Side-chain changes in a minibinder for a Gordonia DUF1269 protein

The target is a DUF1269 domain-containing family protein from Gordonia.

Target sequence: MSHMNSPSVGPVDYLVIEFPDGAVSAGGFAALLERVDAGVVFIVDIEFFRRDDAGVTTVPAHDFGVVDGLDFGDFDGAASDLLDADDLASVADALTPGSVGAVIVYEDLTMAPVVAAFNAAGARLVASGPVSTDDLDAALGDA

Starting binder, the first baseline: PPHGLKGQAQQVIDDLRKYLKILSSAEGEDAEYVRSAIREFISELEKGNYAVARKAYVLVKELQSNPTIESKVKGAREYLDYLEQ

Every structure and binding outcome described here is computed, not measured.

1. What happens with Q8A+A51E, in binder helices 1 and 3? Result: Predicted binding is far weaker. In the baseline, Q8 lies against target V36 and F42 and hydrogen-bonds to the backbone of target I43, while A51 makes a backbone hydrogen bond with target G77 and touches target S80. The variant has no reliable placement on the target, and either the shortened side chain or the added charge could be responsible.

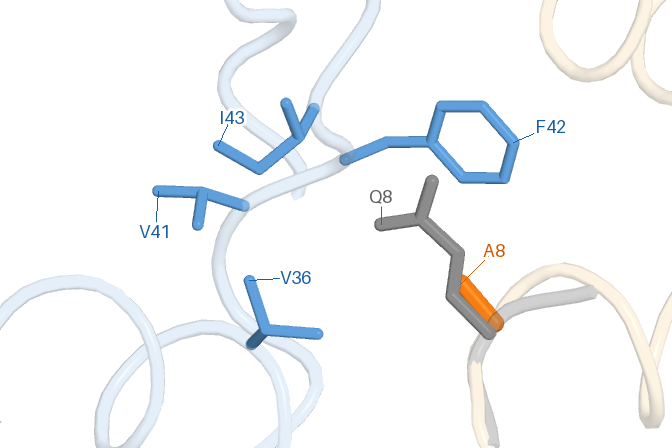
Q8A is overlaid on the baseline pose near target V36, F42 and I43, with the old side chain gray, the new one orange and target residues blue. Here and below, any dashes link polar atoms that lie close in one sampled model; a bond that most other predictions lack is treated as absent in the text.

2. How does L5K+Y79Q, in helices 1 and 4, compare? Result: It ranks far lower. Binder L5 sits among target L33, I43 and F75, whereas Y79 has no consistent partner. The variant's binding mode is uncertain. Placing a charge in a hydrophobic patch is the likelier cause, though the changes are not tested separately.

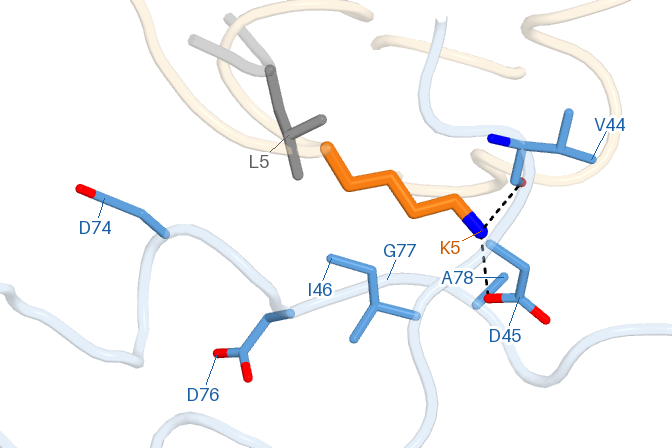
L5K is shown with target V44, D45, I46 and D74.

3. What about G4P+E78D, in the binder's opening loop and helix 4? Result: The calculation disfavors it. The G4 backbone hydrogen-bonds to target D37, while E78 only grazes target M1. No dependable complex emerges for the variant. Proline lacks an amide hydrogen and restricts the backbone, which may disrupt the bond to D37, but E78D could also contribute.

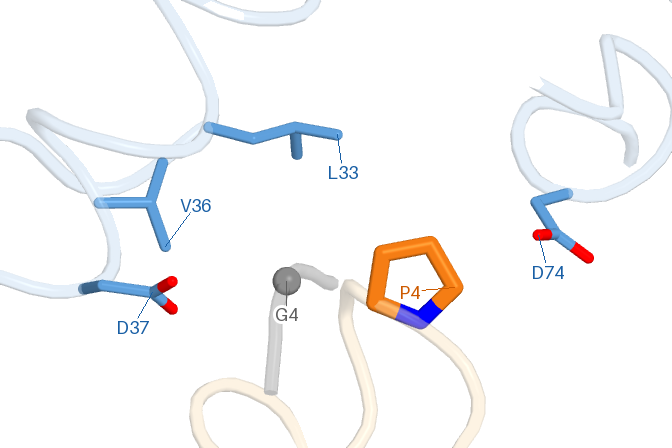
G4P is shown with target L33, V36, D37 and D74.

4. Does Y50E, in helix 3, make a difference? Result: The rank is about the same, and the baseline stays. Glutamate still touches target G77, but the binder shifts, losing its backbone hydrogen bonds to G77 and the contacts of A51 with target S80 and A53 with target F42. Binder R54 now reaches target L82, and Y57 hydrogen-bonds to target E107, which may offset those losses.

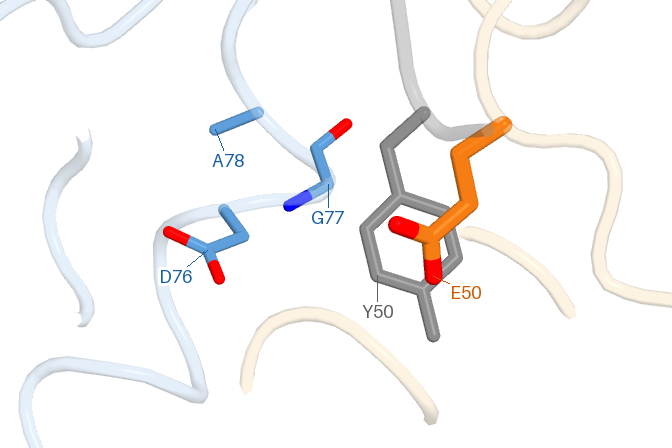
Y50E is shown with target D76, G77 and A78.

5. What follows from A53F, also in helix 3? Result: Predicted binding is weaker. The methyl group of A53 rests against target F42, and with phenylalanine the binder cannot be placed with confidence. A ring offers more hydrophobic surface, but there is probably too little room for it here.

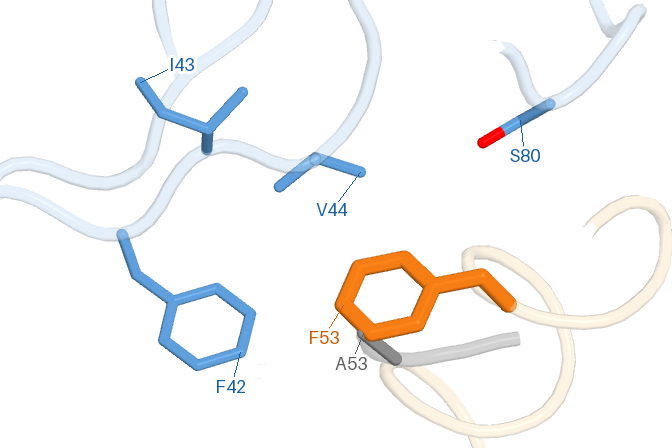
A53F is shown with target F42, I43, V44 and S80.

6. How does G4K fare in the opening loop? Result: It ranks far lower. Glycine brings its backbone within hydrogen-bonding reach of target D37, while the lysine variant finds no convincing position. Although lysine could in principle pair with aspartate, this result and the proline variant suggest that glycine's small size or flexibility matters more.

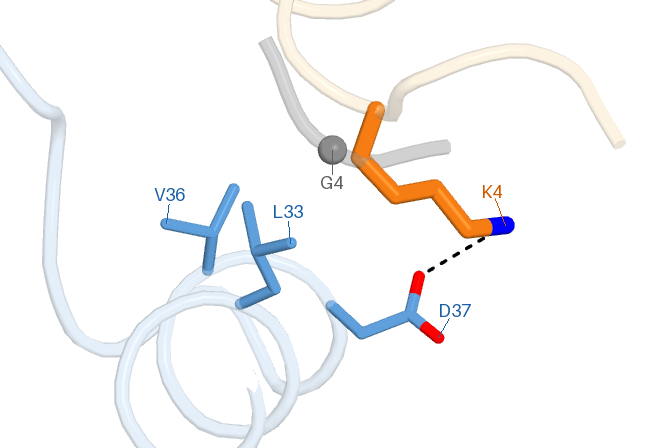
G4K is shown with target L33, V36 and D37.

7. What does Q8Y do in helix 1? Result: The calculation strongly disfavors it. The variant has no trustworthy pose, so its contacts are unknown. Tyrosine can form hydrogen bonds, but its rigid ring probably cannot reproduce the way glutamine fits beside target V36 and F42 to reach the I43 backbone.

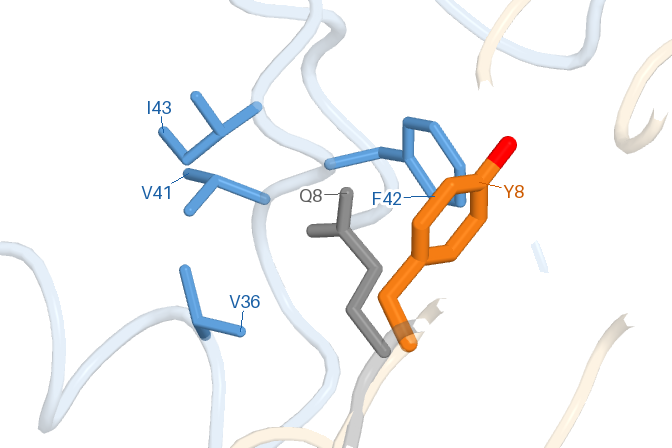
Q8Y is overlaid on the baseline pose near target V36, F42 and I43.

8. And Y57R, in helix 3? Result: Predicted binding is stronger, and this variant becomes the baseline. Tyrosine lies against target F42 and L109. Arginine gives up L109 but keeps F42 and adds a salt bridge to target E107. It seems to suit this mixed surface, offering a long carbon chain to the ring and a positive tip to the acid.

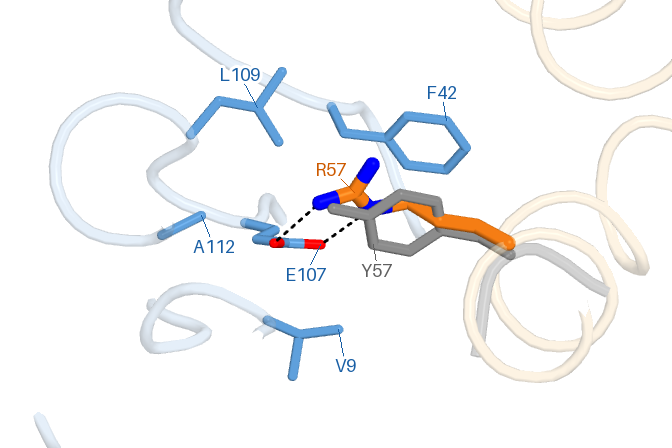
Y57R is shown with target F42, E107 and L109.

9. Where does A53S+R57F, both in helix 3, rank? Result: It falls far below the baseline. Both new side chains touch target F42, and F57 also reaches target L109, but position 57 loses its salt bridge to target E107. That loss plausibly hurts, as may a polar serine beside a hydrophobic ring; their shares cannot be separated.

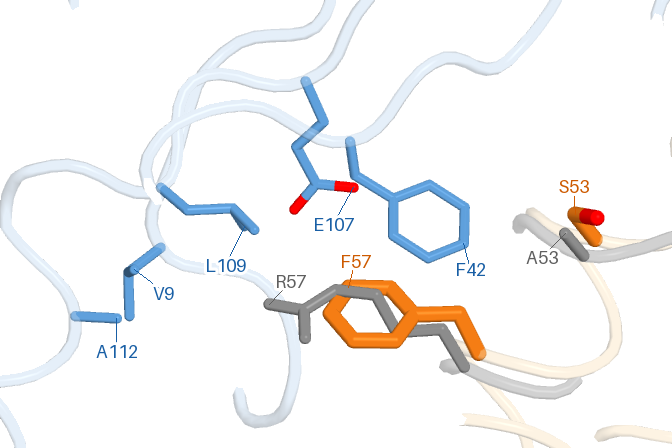
A53S+R57F is shown with target F42, E107 and L109.

10. What is the effect of Y79D, in helix 4? Result: The variant ranks lower. In the current baseline, Y79 leans against target M4, whereas aspartate holds no lasting contact. A short, charged side chain is presumably a poorer partner for methionine than an aromatic ring.

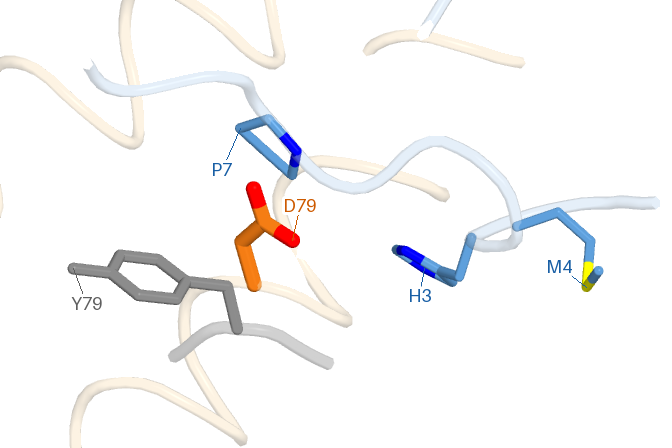
Y79D is shown with target H3, M4 and P7.

11. How does the binder respond to Q11R, in helix 1? Result: The calculation favors the change, and it joins the baseline. Q11 has no regular partner on the target, but arginine hydrogen-bonds to the backbone of V36 in a target helix. Its greater length probably brings a donor within reach of the carbonyl oxygen.

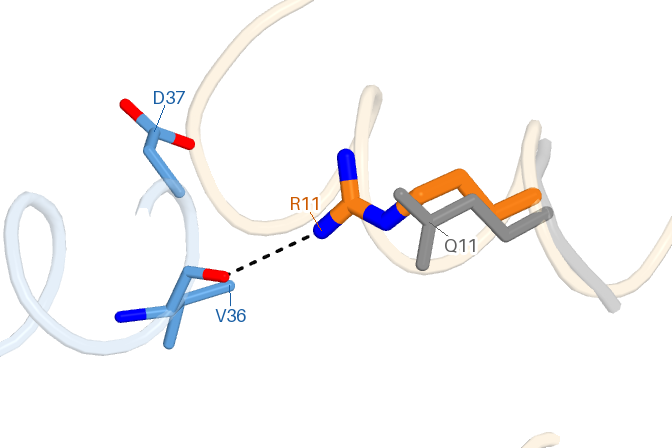
Q11R is shown with target V36 and D37.

12. What comes of E62V, in helix 3? Result: Predicted binding is essentially unchanged, so E62 stays. Glutamate hydrogen-bonds to target H3 and touches both it and target P7, while valine keeps only P7. Either the histidine contact is worth little, or a nonpolar neighbor for the proline may make up for it.

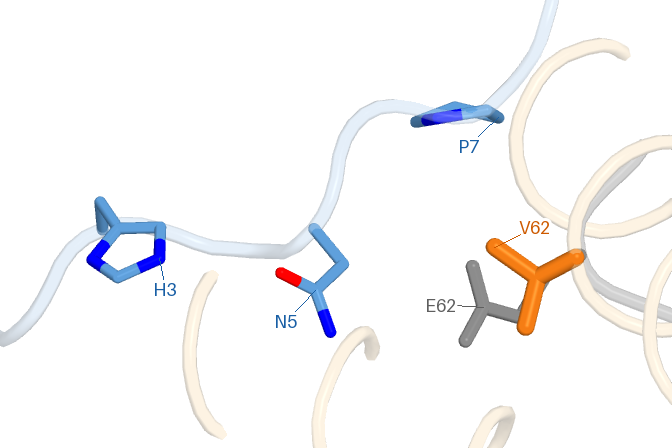
E62V is shown with target H3, N5 and P7.

13. What does Q8A do by itself in helix 1? Result: Predicted binding is far weaker. In this baseline, Q8 nestles against target V36, F42 and I43 and hydrogen-bonds to the I43 backbone. Alanine has no side-chain amide to make that bond, and the binder's placement becomes uncertain. The change is now isolated, supporting the view that Q8 anchors the binder to this target strand.

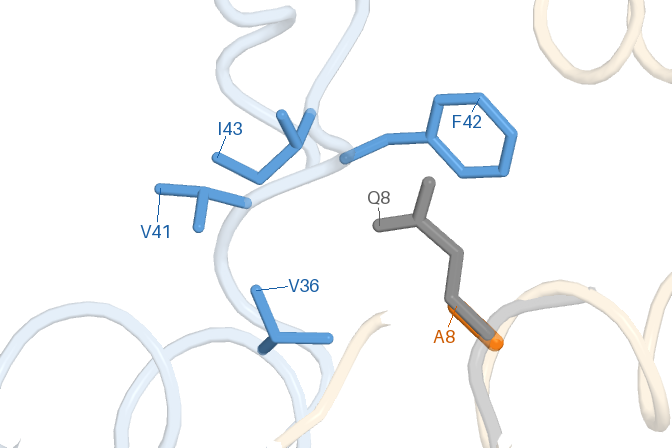
Q8A is overlaid on the baseline pose near target V36, V41, F42 and I43.

14. How about E62Y+G75N, in helices 3 and 4? Result: The pair ranks higher, and both changes are carried forward. Y62 trades glutamate's contact with target H3 for target M4 and keeps target P7. N75 brushes target M4 and N5, where glycine has no persistent contact. A broad ring against methionine and proline could explain the gain, but neither change can be credited alone.

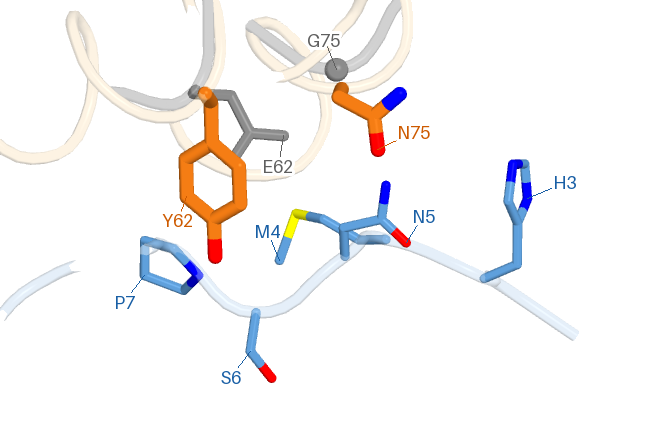
E62Y+G75N is shown with target H3, M4, N5 and P7.

15. What happens with R11K+Y62I, in helices 1 and 3? Result: It is disfavored by the calculation. Lysine loses arginine's hydrogen bond to target V36 and only skims target D37. Isoleucine retains target P7 but not M4, and binder H3 also loses a hydrogen bond to target D37. Preserving charge and hydrophobic character is apparently not enough, though either change could dominate.

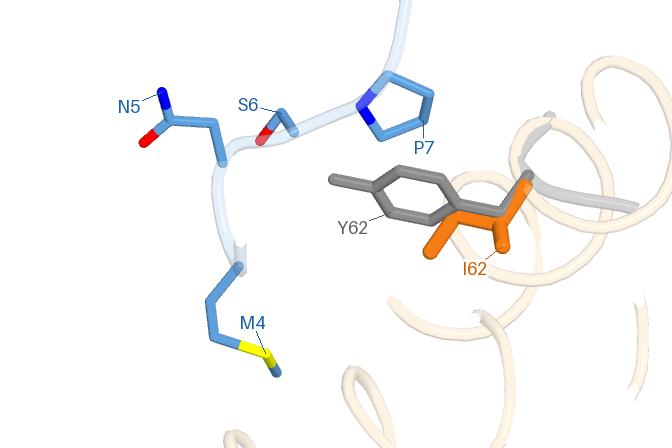
Y62I is shown with target M4, N5, S6 and P7.

16. Where does S65E, in helix 3, stand? Result: It ranks higher and is kept. Serine makes no sustained contact, whereas glutamate lies along target P7 and S8 and hydrogen-bonds to both the backbone and side chain of S8. Binder K61 also gains a bond to that backbone, while V58 leaves target P7. The longer side chain probably helps secure this target loop.

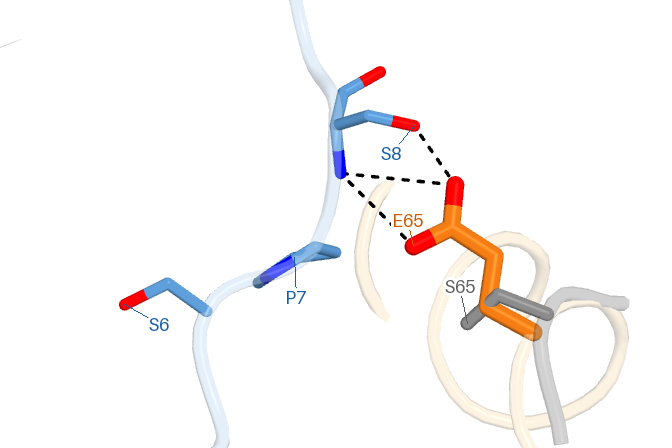
S65E is shown with target S6, P7 and S8.

The best design overall carries Q11R+Y57R+E62Y+S65E+G75N. It ranks far higher than the start, and its interface is predicted with confidence.

Final sequence: PPHGLKGQAQRVIDDLRKYLKILSSAEGEDAEYVRSAIREFISELEKGNYAVARKARVLVKYLQENPTIESKVKNAREYLDYLEQ

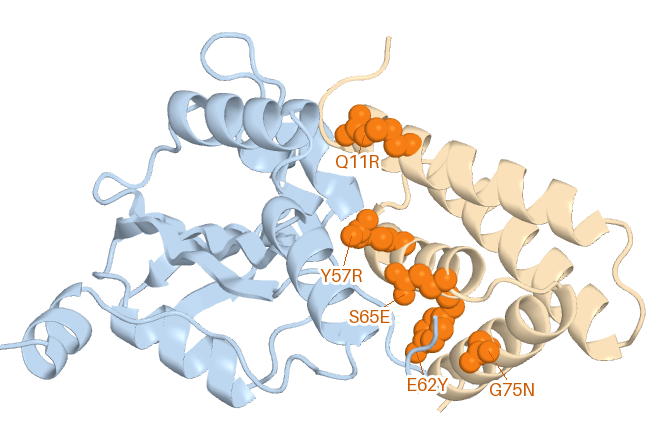
The whole final complex is shown with the target pale blue, the binder pale orange and the side chains that differ from the start as orange spheres.

What, then, does this target want from a binder? Near the binder's N-terminus, the predictions favor glycine at 4 beside target D37, glutamine at 8 to reach the backbone of target I43, and arginine at 11 to reach that of target V36. Leucine at 5 appears to suit the hydrophobic patch of target L33, I43 and F75, although it is tested only in a pair.

Along helix 3, the modelled backbones of binder positions 50 and 51 meet target G77, with some tolerance for rearrangement. The predictions favor a small alanine at 53 against target F42, and arginine at 57, which joins binder R54 in pairing with target E107. For the target's N-terminal loop, they favor glutamate at 65 and, as a pair, tyrosine at 62 with asparagine at 75.

The calculations argue against lysine at 4, alanine or tyrosine at 8, a bulky ring at 53 and aspartate at 79, and they prefer arginine to an aromatic residue at 57. Paired changes also cast doubt on proline at 4 and a charge at 5. Overall, predicted binding is strongest when the close fit around target F42 is preserved and long polar side chains reach hydrogen-bond and salt-bridge partners around it.